Mutating a minibinder against a Nocardia SCO4402 family protein

The target is a SCO4402 family protein from Nocardia.

Target sequence: MIENPEARNAVIDILGDLADPSFQQRVWVERRGDPNLIENLDEAVSDLFDLYLDNENIERYIGAVLRNSREAKIMADLADVLLPLYASLPPGTSDAAAIAMPEWSKVVETARAALRTFSDE

Starting binder sequence: PSEAELREAQKQFETKHYTAFIARHQAKLAALLKKQADVVASGELTPEEAEKEFAVPIQVLKPLISHGKDSLEEAKQ

Folding the sequences together gives this model.
């Protein structure tokens, strides 16, 4: 039972964005997304690990946003890859530069693994 | 609505968004720094243990605040 299905759907949507380099290029870099939304790397990090999940307490969201410890573990794995990379970016680093880093492929791969875990495979 | 009205509405939307974005993350940073000080003052952690526990969340908030300020400045143009 998921107590907050809207937050879970938002998490899944952000995971999809992180799993999709073509979306990132089109929307974050080229600004060809929905003009009524603000979509970029900073918003994805903030929404995923500050707004919807607290990266310090991911396990507390089991039952609310996450179904079980497997989902909590893969989200913690994603945080371990994404957040240090993000923290290492100098001020003013563009989204284009961030997603071009070799380390970014592991973010994409981990986000894809998270989506597979969330899909109840 | 006119093109100028749509552009002004978008500017107001982005300005409001980034103002709130910055304030939220500044508040979170202040709360984390207070938590860090509190666990040292209580004796729960040494200063070194507290720095290690709080370093990554604090280091993530700084770029969020900095990038938010850049985006706010751009939106006001």
């Amino acid at each position: 039972m998921i107590e907050n299905p809207e937050a879970r759907n938002a998490v899944i949507d952000i995971l999809g964005d992180l799993a999709d380099p073509s979306f990132q290029q089109r929307v974050w870099v080229e600004r060809r997304g929905d003009p009524n939304l603000i979509e970029n790397l900073d918003e994805a990090v903030s929404d995923l690990f500050d707004l919807y999940l607290d990266n310090e307490n991911i396990e507390r969201y089991i039952g609310a946003v996450l179904r079980n410890s497997r989902e909590a573990k893969i989200m913690a794995d994603l945080a371990d890859v994404l957040l240090p990379l993000y923290a290492s970016l100098p001020p003013g680093t563009s989204d284009a530069a961030a997603i071009a880093m070799p380390e970014w492929s592991k973010v994409v791969e981990t986000a894809r693994a998270a989506l597979r875990t969330f899909s109840d495979e | 609505p006119s093109e100028a009205e749509l552009r002004e509405a978008q500017k107001q939307f982005e300005t409001k968004h980034y103002t709130a974005f910055i304030a939220r993350h500044q508040a979170k940073l202040a709360a984390l720094l207070k938590k860090q000080a509190d666990v040292v003052a209580s004796g729960e952690l040494t200063p070194e243990e507290a720095e290690k526990e709080f370093a990554v969340p604090i280091q993530v908030l700084k770029p969020l605040i900095s990038h938010g300020k850049d985006s706010l400045e751009e939106a006001k143009q």

All structures and binding effects here are model predictions, and experiments might show something different.

1. Arg24, on the binder's first helix, forms a salt bridge with target Asp50. Which is predicted to bind more strongly, the Arg24Asn mutant or its parent, the starting design? Prediction: The parent, by far. The mutant cannot be placed reliably on the target and is dropped. Asparagine is short, neutral and a poor helix former, so the cause need not be the loss of charge.

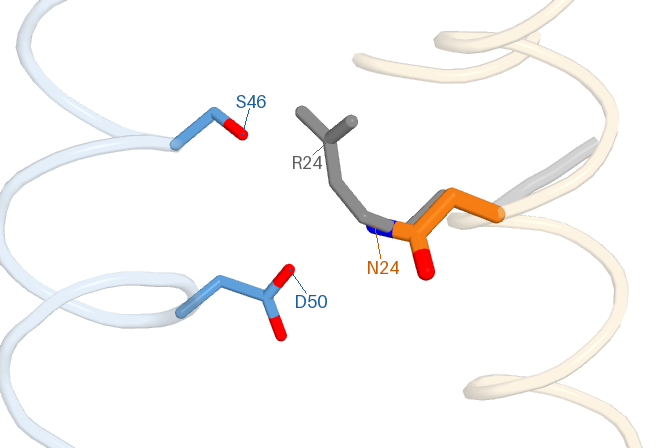
Arg24Asn on the parent's pose near target Ser46 and Asp50, with the old side chain gray, the new one orange and target residues blue. Throughout, dashed lines are the polar contacts of just the one model drawn; the text counts only contacts that most of the models share.

2. Arg24Glu reverses the charge facing target Asp50, while Val56Ile, on the second helix, enlarges a residue that grazes target Leu83. Which way does predicted affinity move? Prediction: Upward, and this mutant becomes the parent. Glu24 sits near the like charge of target Asp50, and Ile56 makes no consistent contact, so the contacts do not explain the gain.

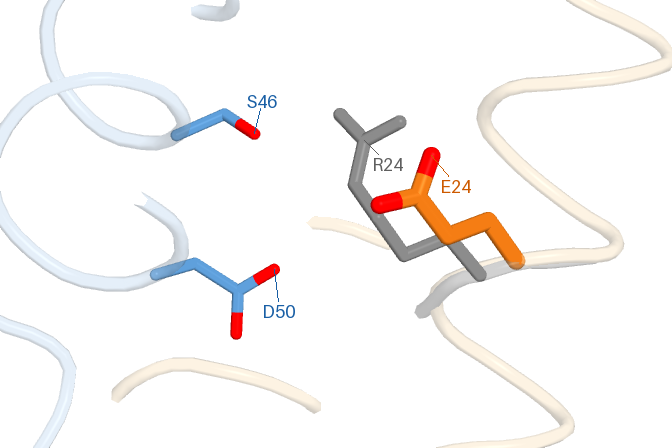
Arg24Glu beside target Ser46 and Asp50.

3. Binder Tyr18 rests on target Ile38 and hydrogen-bonds to target Asn40, and binder His25 hydrogen-bonds to target Ser46. Do Tyr18Ser and His25Asn together push modelled affinity up or down? Prediction: Far down, so the parent stays. No trustworthy bound structure emerges. The shorter side chains may fail to reach their partners, though either mutation could be responsible.

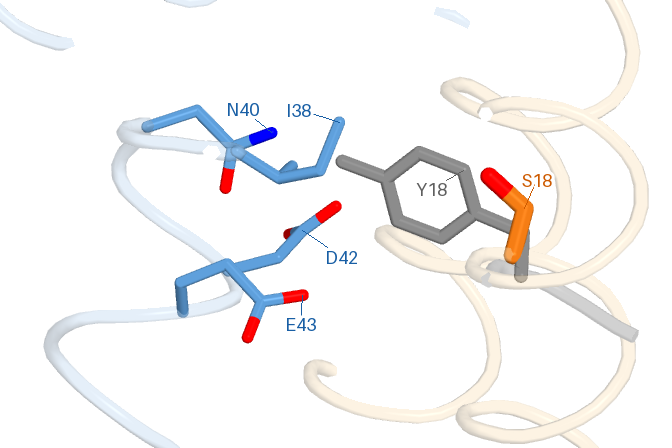
Tyr18Ser on the parent's pose, with target Ile38, Asn40, Asp42 and Glu43.

4. Binder Leu61 has no lasting contact, whereas Leu64 lies against target Val45, Ser46 and Tyr86. Is Leu61Ile with Leu64Phe predicted to improve on the parent? Prediction: No, it is a step backward and is discarded. Ile61 brushes target Asp50, and Phe64 keeps the leucine's partners. Branching at 61 or bulk at 64 may fit less well, but the contacts do not settle it.

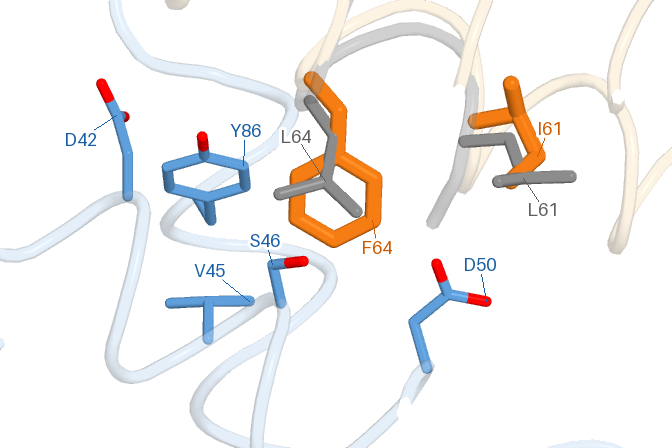
Leu61Ile and Leu64Phe among target Asp42, Val45, Ser46, Asp50 and Tyr86.

5. Binder Ser71 makes no regular contact with the target. Is Ser71His likely to harm binding? Prediction: No, it is likely beneficial, and it is carried forward. His71 hydrogen-bonds to target Asp42, and binder Val60 gains contact with target Phe49. A side chain longer than serine may help seat the second helix, though the new bond is not necessarily the cause.

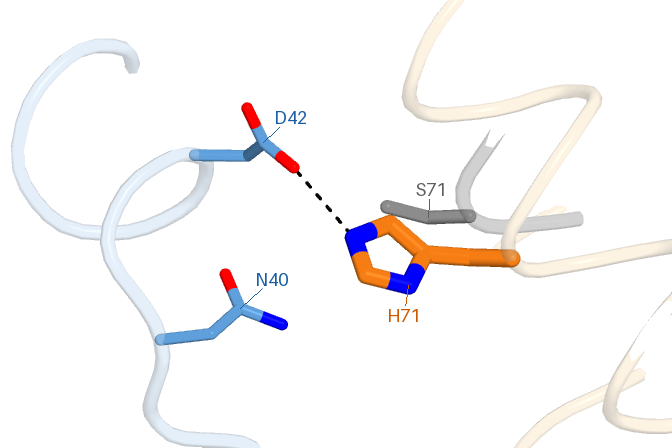
Ser71His beside target Asn40 and Asp42.

6. Binder Val60 nestles among target Phe49, Leu83 and Tyr86. How does Val60Lys rank against the parent in predicted binding? Prediction: The parent is far stronger and is retained. The mutant has no dependable bound position, probably because burying a long, charged side chain in this hydrophobic patch is costly.

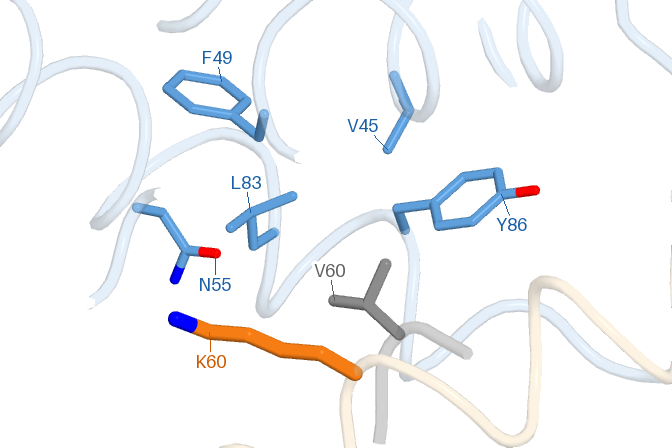
Val60Lys with target Val45, Phe49, Asn55, Leu83 and Tyr86.

7. Binder Glu14 leans on target Ile38. In which direction does Glu14Asp move the computed affinity? Prediction: Downward, so Glu14 stays. Asp14 only skims target Ile38. Since the charge is unchanged and the side chain is one methylene shorter, reach seems to matter here.

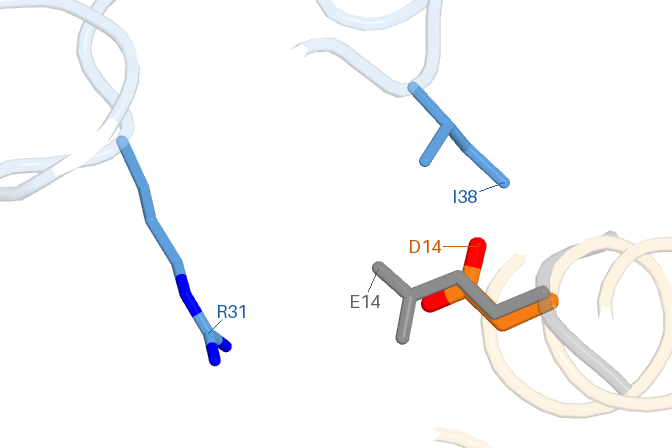
Glu14Asp near target Arg31 and Ile38.

8. Binder Ile58 has no stable target contact, while His67 touches and hydrogen-bonds to target Asp42 and Tyr86. Would you expect Ile58Val with His67Arg to raise or lower affinity? Prediction: Raise it, and both mutations join the parent. Arg67 still lies against those residues, forms salt bridges with target Asp42 and Asp95, and hydrogen-bonds to the backbone of target Thr93. Val58 remains uninvolved, and binder Leu64 loses touch with target Val45. Arginine's long, positive side chain suits this acidic site and plausibly drives the gain, though it is not tested alone.

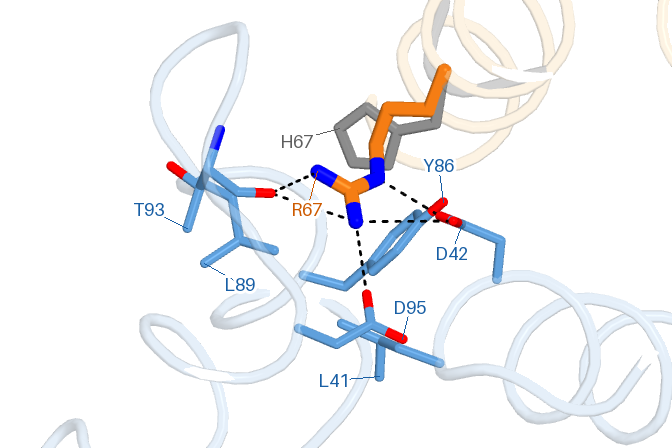
His67Arg among target Leu41, Asp42, Tyr86, Leu89, Thr93 and Asp95.

9. Binder Leu64 now touches target Ser46 and Tyr86, and Arg67 engages target Asp42, Tyr86, Thr93 and Asp95. Is Leu64Phe with Arg67Tyr predicted to be an improvement? Prediction: No, it is a large step backward, and the parent stands. No reliable complex is found. Tyrosine cannot form arginine's salt bridges, and two new rings a helical turn apart may also crowd the interface.

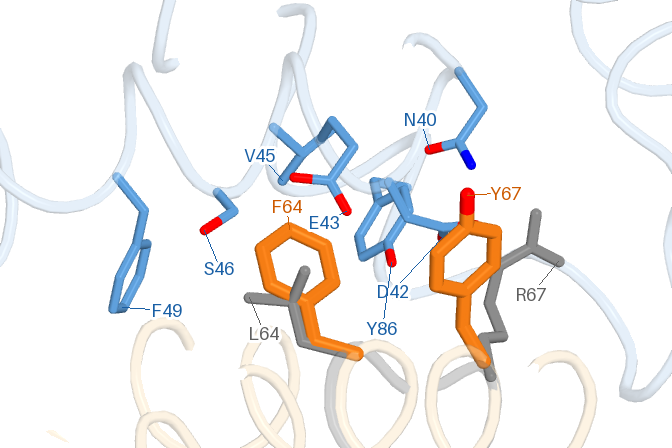
Leu64Phe and Arg67Tyr on the parent's pose, with target Asn40, Asp42, Glu43, Val45, Ser46, Phe49 and Tyr86.

10. Phe13Leu removes a ring that rests on target Asn36 and Ile38, and Arg67Ala removes the side chain bridging target Asp42 and Asp95. Is the pair likely to harm binding? Prediction: Yes, severely, and it is rejected. Neither new residue holds a contact, and the binder shifts, with its Phe21 leaving target Asp42 and its Leu61 leaving target Phe49. Each helix may have lost an anchor, but their shares cannot be separated.

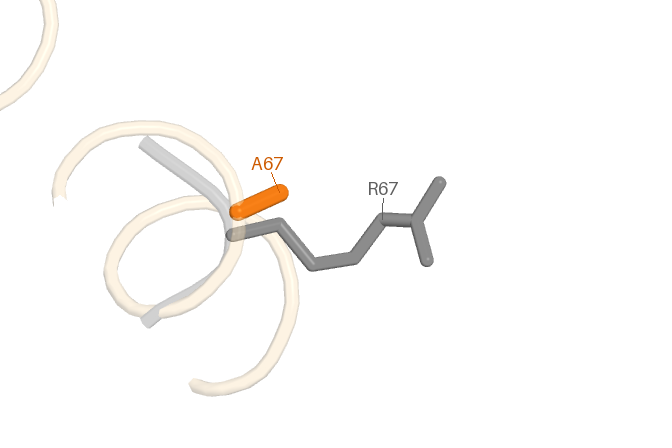
Arg67Ala with the parent laid onto the mutant's pose and no target residue in drawing range.

11. Binder Glu24 lies near target Asp50, which is also negative. Which should bind more strongly, Glu24Lys or the parent? Prediction: Neither; they look equivalent, so Glu24 remains. Lys24 does form a salt bridge with target Asp50. Water may screen charges here enough that attraction and repulsion both count for little.

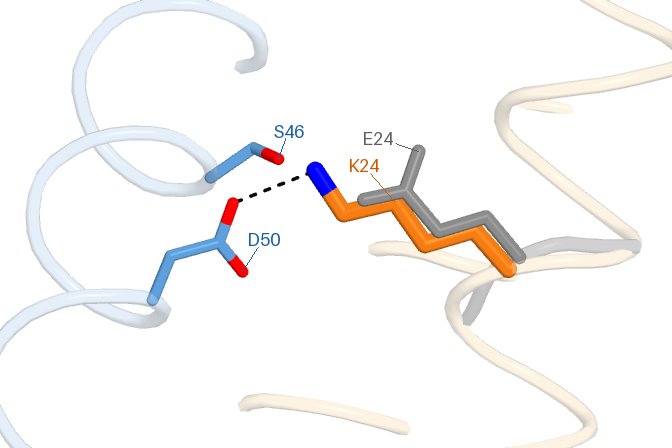
Glu24Lys beside target Ser46 and Asp50.

12. Binder Pro63 sits against target Tyr86. Where does predicted affinity go with Pro63Asn? Prediction: Upward, giving a new parent. Asn63 keeps that contact and hydrogen-bonds to the backbone of target Tyr86 and Ala87. Binder Ile56 and Gln59 also settle against target Leu83 and Ala87, respectively. The amide can donate hydrogen bonds, as proline cannot, which likely helps, and removing proline may also relax the helix.

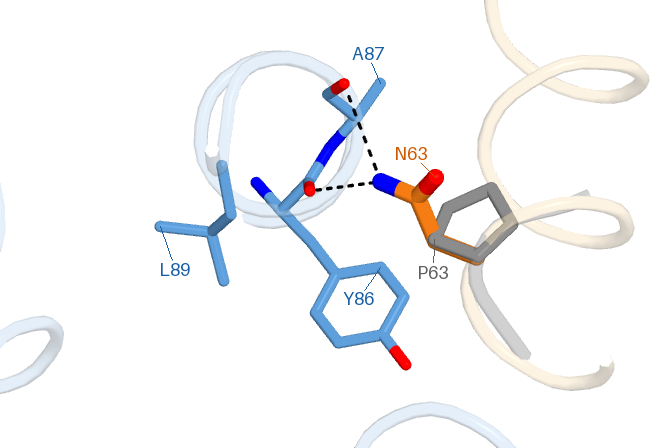
Pro63Asn with target Tyr86, Ala87 and Leu89.

13. Binder Lys28 forms a salt bridge with target Asp50, and Leu64 contacts target Asp42, Val45, Ser46 and Tyr86. Do Lys28Met and Leu64Phe push modelled affinity up or down? Prediction: Neither way, it seems, and the parent is kept. Target Asp50 now meets Met28 and gains a hydrogen bond from binder His25. Phe64 keeps all its partners except target Asp42, which binder Phe21 also leaves, and binder Pro57 loses target Phe49. Gains and losses may cancel.

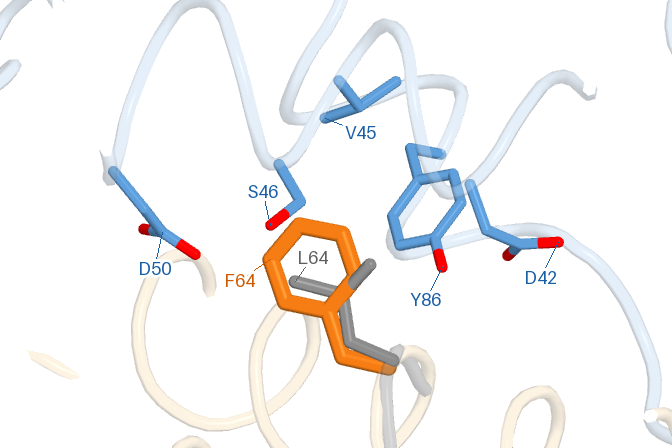
Leu64Phe among target Asp42, Val45, Ser46, Asp50 and Tyr86.

14. Binder His25 hydrogen-bonds to target Ser46, and Lys35 forms a salt bridge with target Glu56. Is His25Thr with Lys35Tyr expected to improve on the parent? Prediction: No, it is roughly equal and is not adopted. Neither new residue keeps a contact, and binder Phe21 slips off target Asp42. The two polar links apparently contribute little.

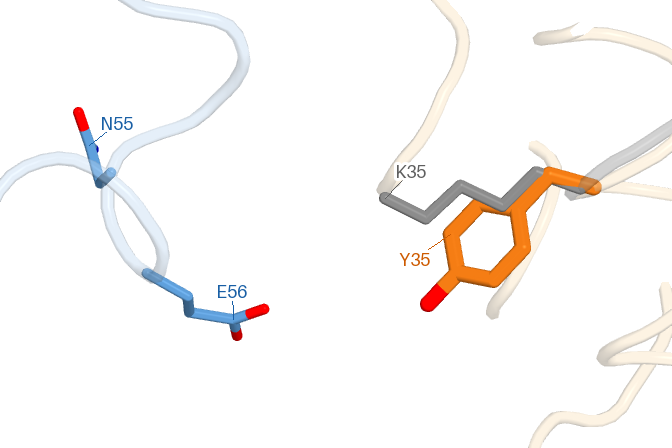
Lys35Tyr near target Asn55 and Glu56.

15. In the parent carrying Asn63, binder Glu24 still faces target Asp50. Is Glu24Lys likely to harm binding in this setting? Prediction: No, it is likely neutral, and the parent is unchanged. The salt bridge to target Asp50 forms again without benefit, supporting the idea that this charge pairing matters little.

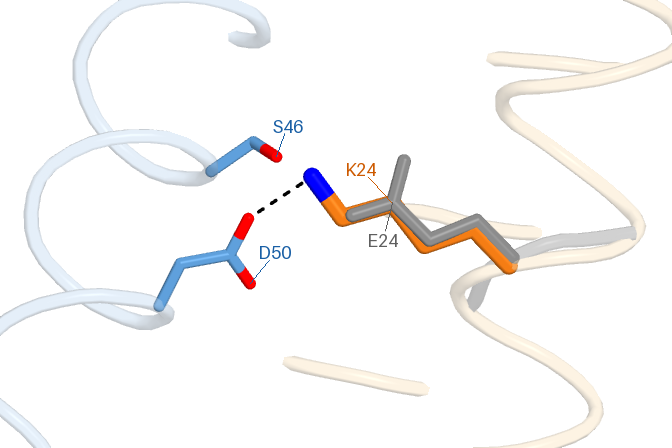
Glu24Lys with target Ser46 and Asp50.

16. Binder Glu74 forms a salt bridge with target Arg31. Which is predicted to bind more tightly, Glu74Ala or the parent? Prediction: They look alike, so Glu74 stays. Ala74 has no steady partner, and the bridge from binder Lys35 to target Glu56 also disappears. Such pairs may barely repay the cost of shedding their water.

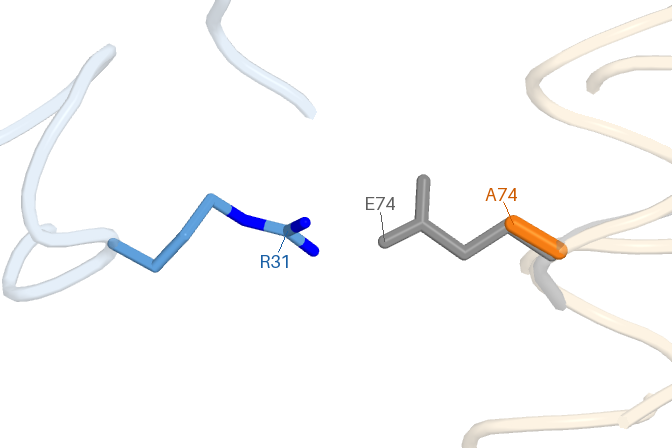
Glu74Ala beside target Arg31.

17. Glu24Met removes the binder's negative charge beside target Asp50. Which way does computed affinity move? Prediction: It stays about level, and the parent is retained. Met24 only grazes target Ser46. Negative, positive and neutral residues thus fare similarly here. All three favor helices, which hints that asparagine's trouble is structural.

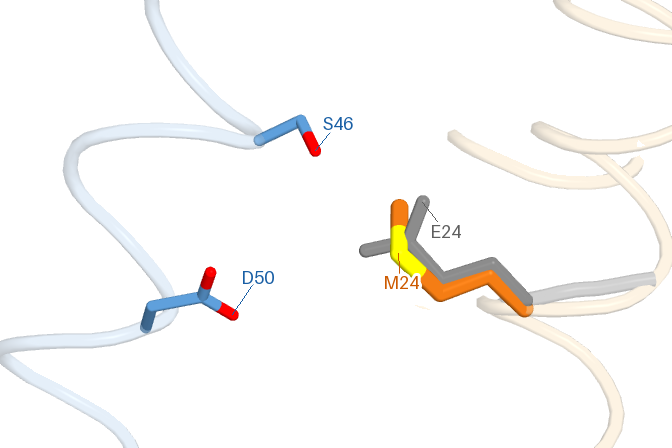
Glu24Met near target Ser46 and Asp50.

18. Binder His71 hydrogen-bonds to target Asp42. Would you expect His71Asp to send affinity up or down? Prediction: Apparently neither, so His71 is kept. Asp71 puts a like charge near target Asp42 at no evident cost. The hydrogen bond therefore seems dispensable in this parent, and the contacts leave histidine's earlier advantage over serine unexplained.

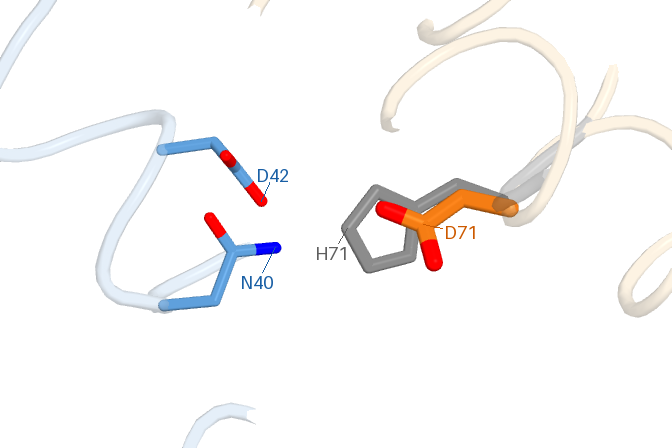
His71Asp beside target Asn40 and Asp42.

19. Binder Leu32 has no persistent contact, while Leu64 lies against target Asp42, Val45, Ser46 and Tyr86. Is Leu32Met with Leu64His predicted to be an improvement? Prediction: No, it is about equal, and the parent stays. Met32 reaches target Glu56, and His64 loses target Asp42 but adds a hydrogen bond to target Tyr86. Binder His25 and Lys28 gain contacts with target Asp50, while binder Pro57 and Val60 leave target Phe49. The new contacts may offset the lost hydrophobic packing.

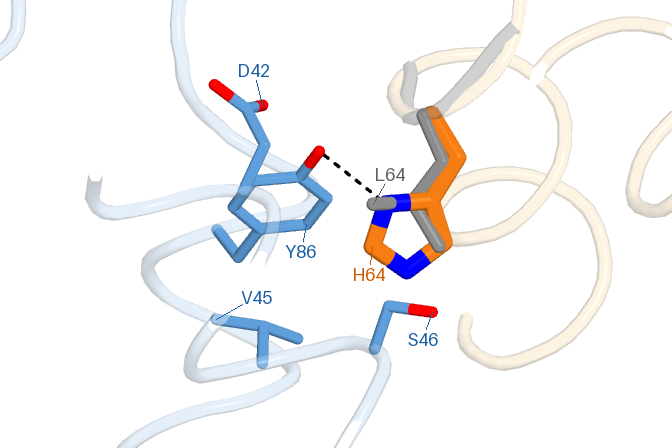
Leu64His among target Asp42, Val45, Ser46 and Tyr86.

The best design overall is mutant 12, which carries Arg24Glu, Val56Ile, Ile58Val, Pro63Asn, His67Arg and Ser71His. Its interface is modelled with confidence, and it is predicted to bind far better than the starting design.

Final binder sequence: PSEAELREAQKQFETKHYTAFIAEHQAKLAALLKKQADVVASGELTPEEAEKEFAIPVQVLKNLISRGKDHLEEAKQ

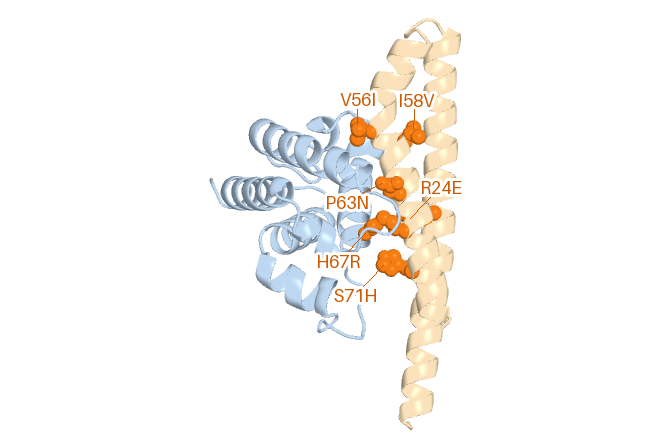
The final complex, with the target pale blue, the binder pale orange and side chains that differ from the start as orange spheres.

On the binder's second helix, the predictions favor a compact hydrophobic residue at 60 for target Phe49, Leu83 and Tyr86, and asparagine at 63 for the backbone of target Tyr86 and Ala87. Paired mutations also point to arginine at 67, reaching target Asp42 and Asp95. Histidine is preferred to serine at 71, although aspartate later does as well. Leucine suffices at 64, where mutants carrying rings bring no gain.

On the first helix, the predictions favor side chains long enough to cover target Ile38: glutamate at 14 and, judging from double mutants, aromatic residues at 13 and 18. Binder His17 and Phe21 both contact target Glu43 but are untested. Salt bridges from binder positions 24, 28, 35 and 74 appear to add little. The changes to avoid are lysine at 60, aspartate at 14, asparagine at 24 and, probably, the loss of Arg67 or of the rings at 13 and 18.